# Minibinder changes against a Sphingobacteriaceae plasmid stabilization system protein

Target sequence: MSHPISVSKTALETFETIRNQIRERLGKKAVEDFERNTIKILTLIQQSPYMYKETELNPNIRKGLIKKVSSVFYEIKSDRIEVLFFWDNRQEPML

Starting binder: MFEKEIKELKEELKNNPVSPEARKILEKLIEKKESLVKEGDPKDIPQIKMLYLIIKVVFKIAIEEAKKQ

In silico complex, binder last:
């Protein structure tokens, strides 16, 4: 049985920030694609939490890729998978 | 206001033990925030605010991980 996904307040805020930047720069179709691809990636993470590489921060914190647009950082906890924040991949790779 | 946040983040990084890997990540994030603040482009305000949130999450993780050592 897969663990439930929880979405932190920071994850919601960073997602919204990136979504608004996509809307301003690329338009509504790109936003819809971003939203759809995010759902796909979160579904994959729930099914296979260890499929993405560990971050240097912690072996249980992993980075999923949402096409080339964004990364999602999540933590595998004993009872749930917590989405920590989204990162805008159009910037310099710092994470 | 953002400059006060940057000063506080730098002080927090100086005063808390974190791994060398976490320190490098935090320094890069803080430096990016500082660079955007210095440029002063109002279009960057949402990104400046987002970086603060991310830095705070990364700090919490790094400090917690260091305590396990």
């Amino acid at each position: 049985m897969s663990h439930p996904i929880s979405v932190s307040k920071t994850a919601l805020e960073t997602f919204e920030t990136i979504r608004n930047q996509i809307r301003e720069r690329l338009g509504k179709k790109a936003v819809e694609d971003f939203e759809r691809n995010t759902i796909k990636i979160l579904t994959l993470i729930q099914q296979s939490p260890y499929m993405y590489k560990e971050t240097e921060l912690n072996p249980n914190i992993r980075k999923g890729l949402i096409k080339k647009v964004s990364s999602v950082f999540y933590e595998i906890k004993s009872d749930r998978i917590e989405v920590l924040f989204f990162w805008d991949n159009r910037q310099e790779p710092m994470l | 206001m953002f400059e006060k946040e940057i000063k506080e983040l730098k002080e927090e990084l100086k005063n808390n033990p974190v791994s060398p890997e976490a320190r490098k990540i935090l320094e890069k994030l803080i430096e990016k925030k500082e660079s955007l603040v210095k440029e002063g482009d109002p279009k960057d305000i949402p990104q400046i605010k987002m970086l603060y949130l991310i830095i705070k999450v990364v700090f919490k993780i790094a400090i917690e991980e260091a305590k396990k050592q």

All structures and outcomes here are computed predictions, not measurements.

## Trial 1: I54V and V58K

Both changes fall in the binder's third helix, where Ile54 packs against target Thr14, Phe85 and Trp87, and Val58 against target Leu57 and Phe85. Predicted affinity drops sharply from that of the starting design, the first incumbent. No reliable pose emerges. Shrinking one nonpolar side chain and charging another could each disrupt this hydrophobic patch.

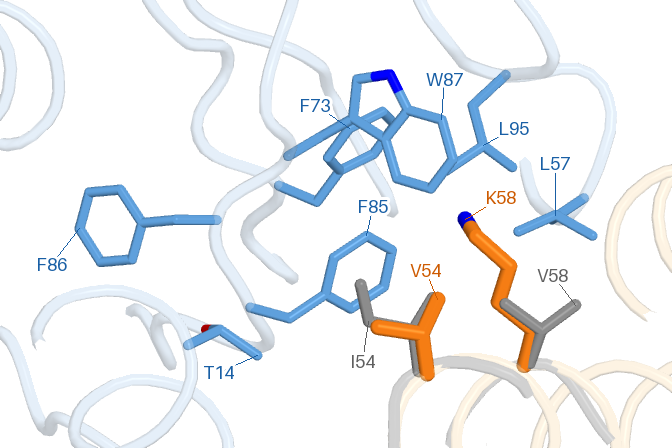
I54V and V58K, laid onto the earlier pose near target Phe85 and Trp87, with old side chains gray, new ones orange and target residues blue. The close-ups each come from a single predicted structure, whose polar contacts are dashed; the description keeps to bonds found in a majority of the models.

## Trial 2: I54Y and I61W

Aromatics replace binder Ile54 and binder Ile61, which touches the target's own Ile61. Compared with the incumbent, the pair produces much looser predicted binding. The binder's placement becomes uncertain, perhaps because one or both rings are too bulky.

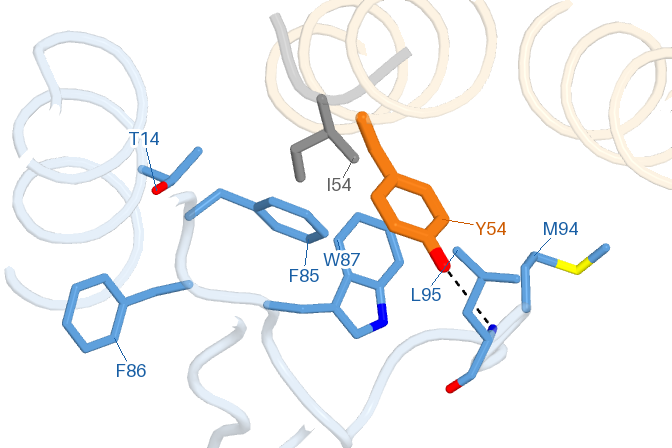
I54Y near target Thr14, Phe85 and Trp87.

## Trial 3: L29Y

Leu29, in the binder's second helix, rests on target Trp87 and Met94. In predicted binding, L29Y is a step backward. Tyrosine keeps the Met94 contact and hydrogen-bonds to its backbone, but leaves Trp87. That lost packing may outweigh the gains, which include binder Ile25 reaching target Leu95.

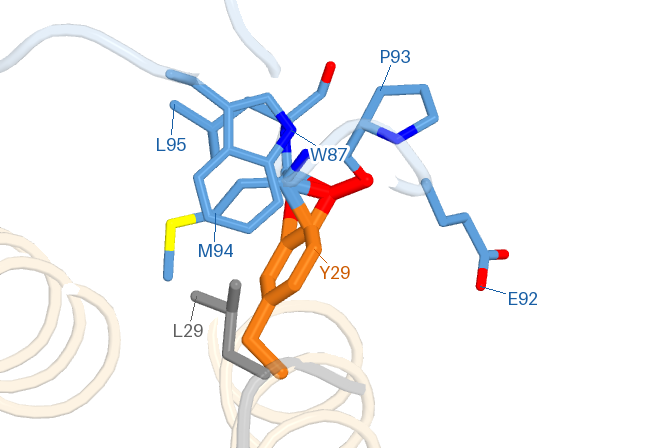
L29Y near target Trp87 and Met94.

## Trial 4: E21R and I54E

Binder Glu21, in the second helix, grazes target Glu56, while binder Ile54 lies against target Phe85 and Trp87. With both changed, predicted affinity is greatly lowered. No dependable complex results. Burying a carboxylate against aromatic rings is the likelier cause, though neither change is isolated.

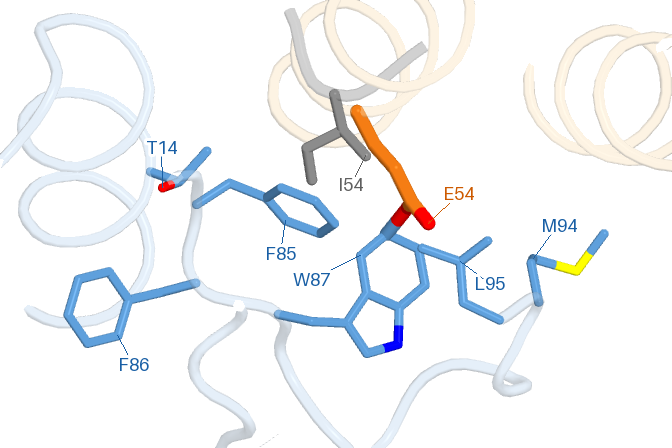
I54E near target Phe85 and Trp87.

## Trial 5: Q47Y and K68S

In the binder's third helix, Gln47 contacts target Gln91 and Lys68 brushes target Asn58. Predicted affinity for this variant goes far down. Without a credible pose, it is unclear which change is responsible.

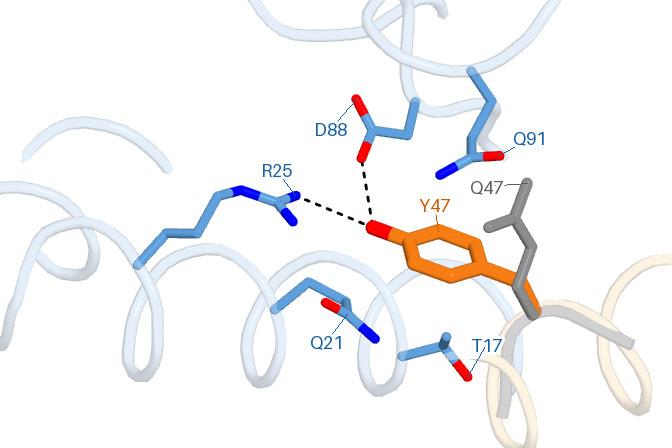
Q47Y near target Gln21 and Gln91.

## Trial 6: L53Y

Binder Leu53 leans on Glu13 in a target helix. L53Y produces much looser modelled binding than the incumbent. The binder finds no settled position, suggesting that a rigid ring fits poorly here.

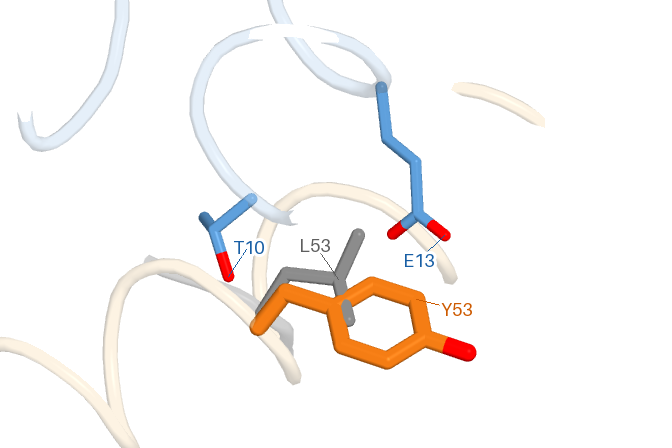
L53Y beside target Thr10 and Glu13.

## Trial 7: E21D and M50V

Binder Glu21 only skims target Glu56, whereas binder Met50 lies across target Thr14, Thr17 and Ile18. The pair is a large step backward in predicted binding. The pose is unreliable. Valine may lack methionine's reach, although E21D could contribute.

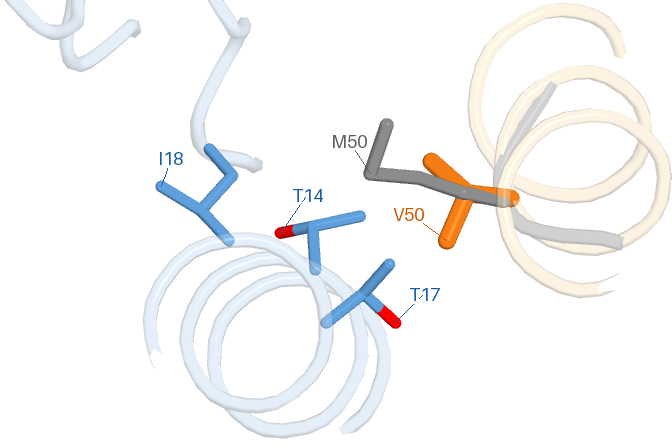
M50V facing target Thr14, Thr17 and Ile18.

## Trial 8: E21N

This change removes the charge from binder Glu21, at the fringe of target Glu56. Predicted affinity is neither appreciably raised nor lowered, and the incumbent stays. Asparagine makes the same glancing contact, so neutralizing this position apparently offers little.

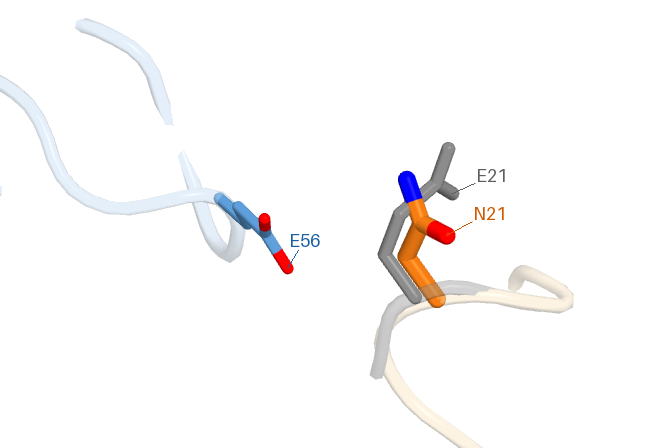
E21N near target Glu56.

## Trial 9: L51E

Leu51, in the binder's third helix, packs against target Trp87. Predicted affinity for the L51E variant falls steeply. No trustworthy pose remains, probably because a charged group makes a poor cover for the indole ring.

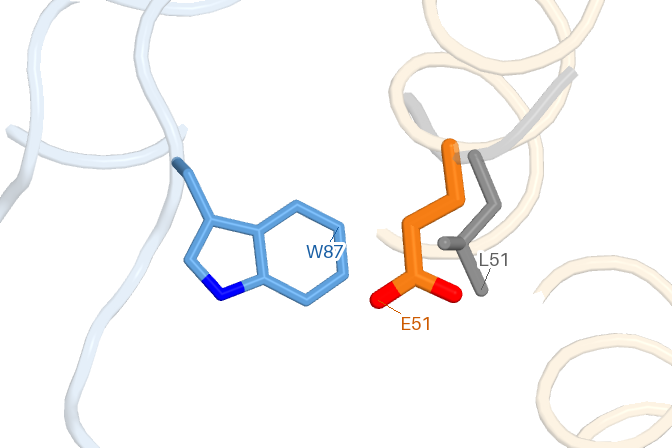
L51E, laid onto the earlier pose beside target Trp87.

## Trial 10: L53K and I61F

Binder Leu53 touches target Glu13, and binder Ile61 touches target Ile61. Changing both produces predicted binding about equivalent to the incumbent's, so neither change is kept.

Lys53 forms a salt bridge with target Glu13. Phe61 spreads over target Asn58, Ile61, Glu75 and Leu84, with a backbone hydrogen bond to Asn58. Losses may offset these gains: binder Gln47 leaves target Gln91, binder Met50 leaves target Ile18, and binder Glu65 loses its hydrogen bond to target Asn58.

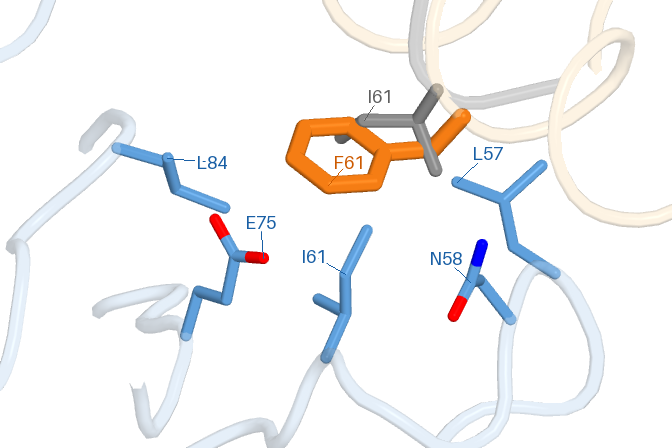
I61F among target Asn58, Ile61, Glu75 and Leu84.

## Trial 11: E65Y

Glu65, late in the binder's third helix, hydrogen-bonds to Asn58 in a target loop. In predicted binding, E65Y is an improvement, and it becomes the incumbent.

Tyrosine packs against target Asn58 and Pro59. Binder Ile61 gains contact with target Leu57 and a backbone hydrogen bond to Asn58, though binder Met50 slips off target Ile18. A ring lying against this loop plausibly offers more than an exposed hydrogen bond that competes with water.

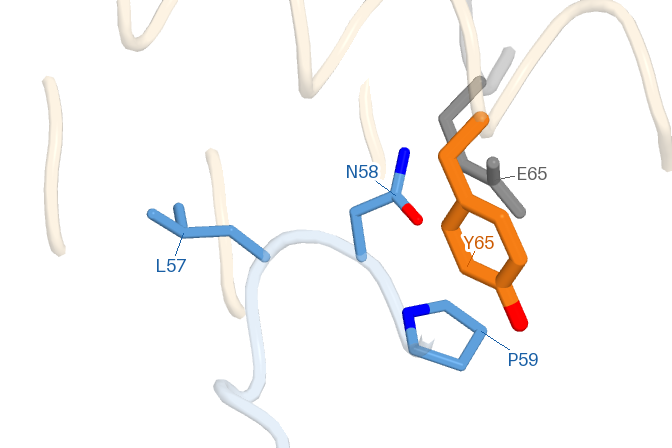
E65Y beside target Asn58 and Pro59.

## Trial 12: K32N and I54Y

Lys32, in the binder's second helix, rests on target Met94, and binder Ile54 on target Thr14, Phe85 and Trp87. With these changes, predicted affinity is greatly lowered relative to the new incumbent. The pose is again uncertain. The change shared with trial 2 points toward crowding by Tyr54, but it is never tested alone.

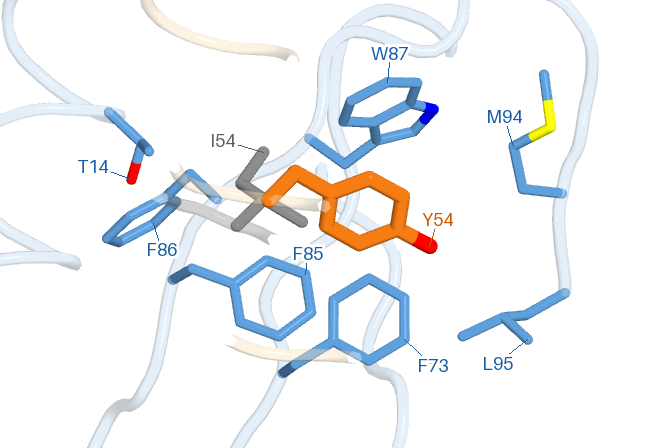
I54Y near target Phe85, Trp87 and Met94.

## Trial 13: E21K and D41N

Binder Glu21 now packs against target Glu56, while Asp41, in a binder loop, has no persistent target contact. Predicted affinity goes up, and both changes enter the incumbent.

Lys21 forms a salt bridge with target Glu56, and Asn41 stays clear of the target. A like-charge approach between binder Glu64 and target Glu75 also disappears. Turning repulsion into attraction at Glu56 is a plausible explanation, but D41N may share the credit.

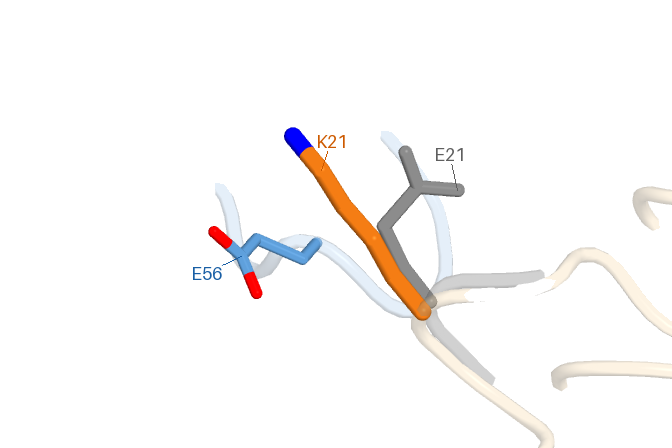
E21K beside target Glu56.

## Trial 14: K28E and I61L

Binder Lys28 lies on target Met94, and binder Ile61 contacts target Leu57, Asn58, Ile61 and Leu84. The pair produces much looser predicted binding than the incumbent. Glu28 still touches Met94, and Leu61 loses only its packing on Asn58, keeping the backbone hydrogen bond. These small differences do not explain so large a drop.

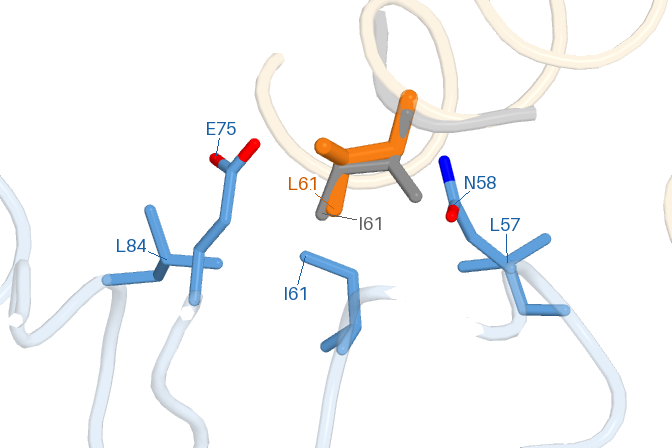
I61L among target Leu57, Asn58, Ile61 and Leu84.

## Trial 15: E5I

Glu5, in the binder's first helix, makes no lasting contact with the target. In predicted binding, E5I is a major step backward. Isoleucine makes none either, so the contacts offer no explanation.

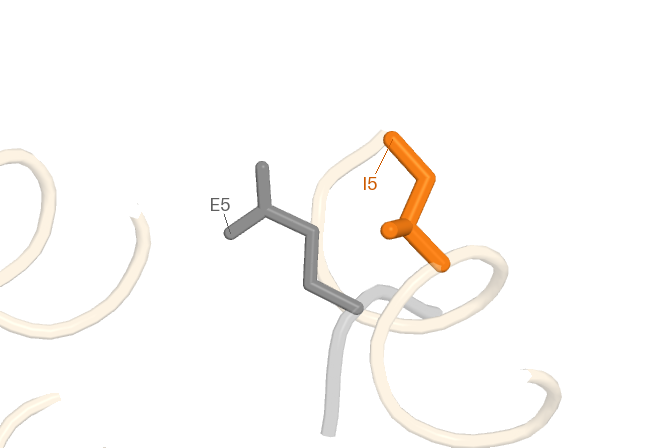
E5I, with no target residue close enough to draw.

## Trial 16: I54L

Here binder Ile54, seated on target Thr14, Phe85 and Trp87, is exchanged for its isomer. Predicted affinity is sharply lowered, and no convincing pose is found. Since size and hydrophobicity hardly change, the site appears to depend on isoleucine's particular branching.

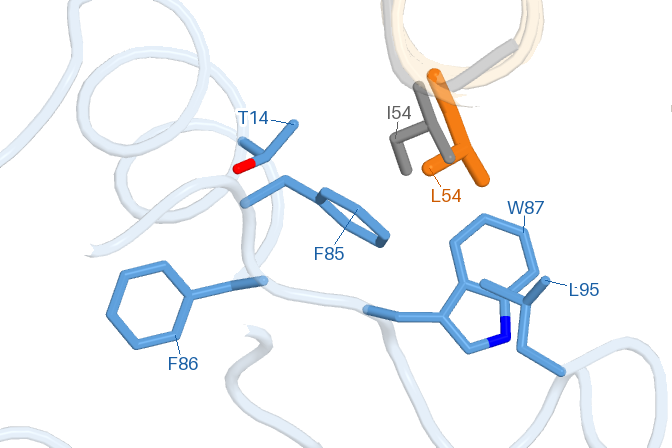
I54L near target Thr14, Phe85 and Trp87.

## Trial 17: K21R and M50L

Binder Lys21 pairs with target Glu56, and binder Met50 spans target Thr14, Thr17 and Ile18. Predicted affinity for this variant goes far down, with no reliable pose. As in trial 7, a branched side chain may fit worse than flexible methionine, but both trials also alter position 21.

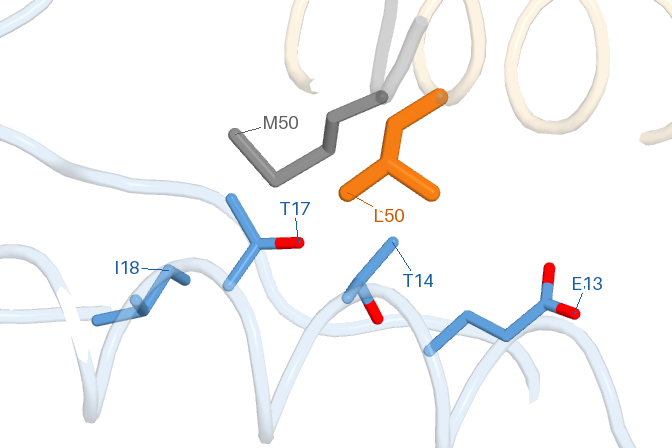
M50L facing target Thr14, Thr17 and Ile18.

## Trial 18: I25V and L53Q

Ile25, in the binder's second helix, packs against target Leu57, and binder Leu53 against target Glu13. The changes produce looser modelled binding than the incumbent. Val25 keeps its contact, while Gln53 only grazes target Thr10 and Glu13. Thinner packing at either position could be responsible.

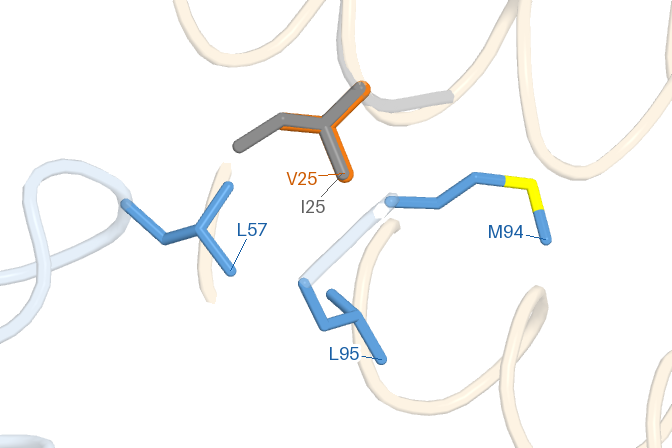
I25V near target Leu57, Met94 and Leu95.

## Trial 19: K60R and I61V

Binder Lys60 has no stable target contact, while its neighbor Ile61 touches target Leu57, Asn58, Ile61 and Leu84. In predicted binding, the pair improves on the incumbent, and both changes are kept.

Arg60 forms a salt bridge with target Glu75. Val61 retains target Leu57, Ile61 and the backbone hydrogen bond to Asn58, while binder Val57 picks up target Leu84. Binder Glu64 again approaches Glu75. The salt bridge and repacking may both help, but their effects cannot be separated.

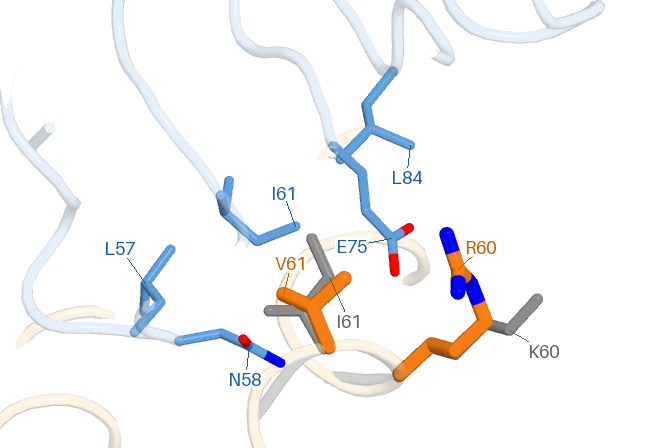
K60R and I61V near target Leu57, Ile61, Glu75 and Leu84.

## The resulting design

The best design carries E21K, D41N, K60R, I61V and E65Y. Its interface is modelled with confidence, and its predicted binding is far better than the starting design's. Binder Lys21 still packs against target Glu56, though their salt bridge is no longer evident.

Final binder: MFEKEIKELKEELKNNPVSPKARKILEKLIEKKESLVKEGNPKDIPQIKMLYLIIKVVFRVAIEYAKKQ

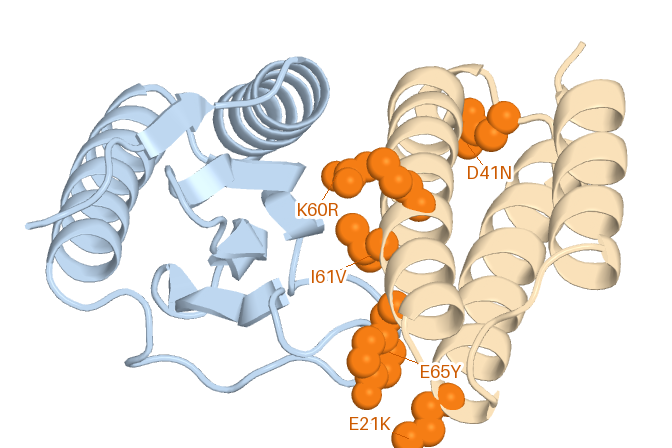
The final complex, with the target pale blue, the binder pale orange and changed side chains as orange spheres.

## What the target wants

The predictions favor nonpolar cover for target Phe85, Trp87 and Leu57, supplied by binder Ile25, Leu29, Leu51, Ile54, Val57 and Val58. Shape matters most clearly at binder position 54, where even leucine is strongly disfavored. Binder Met50 against the target helix is also worth keeping, although its replacements were never tested alone.

Around this core, the predictions favor tyrosine at binder position 65 against target Asn58 and Pro59. Paired changes also support lysine at 21 facing target Glu56, arginine at 60 facing target Glu75, and valine at 61 against target Leu57 and Ile61.

They argue against charge within the hydrophobic patch and against tyrosine at binder positions 29 and 53. Added contacts need not raise predicted affinity when existing packing is lost, and E5I shows that even a position away from the target can be costly to change.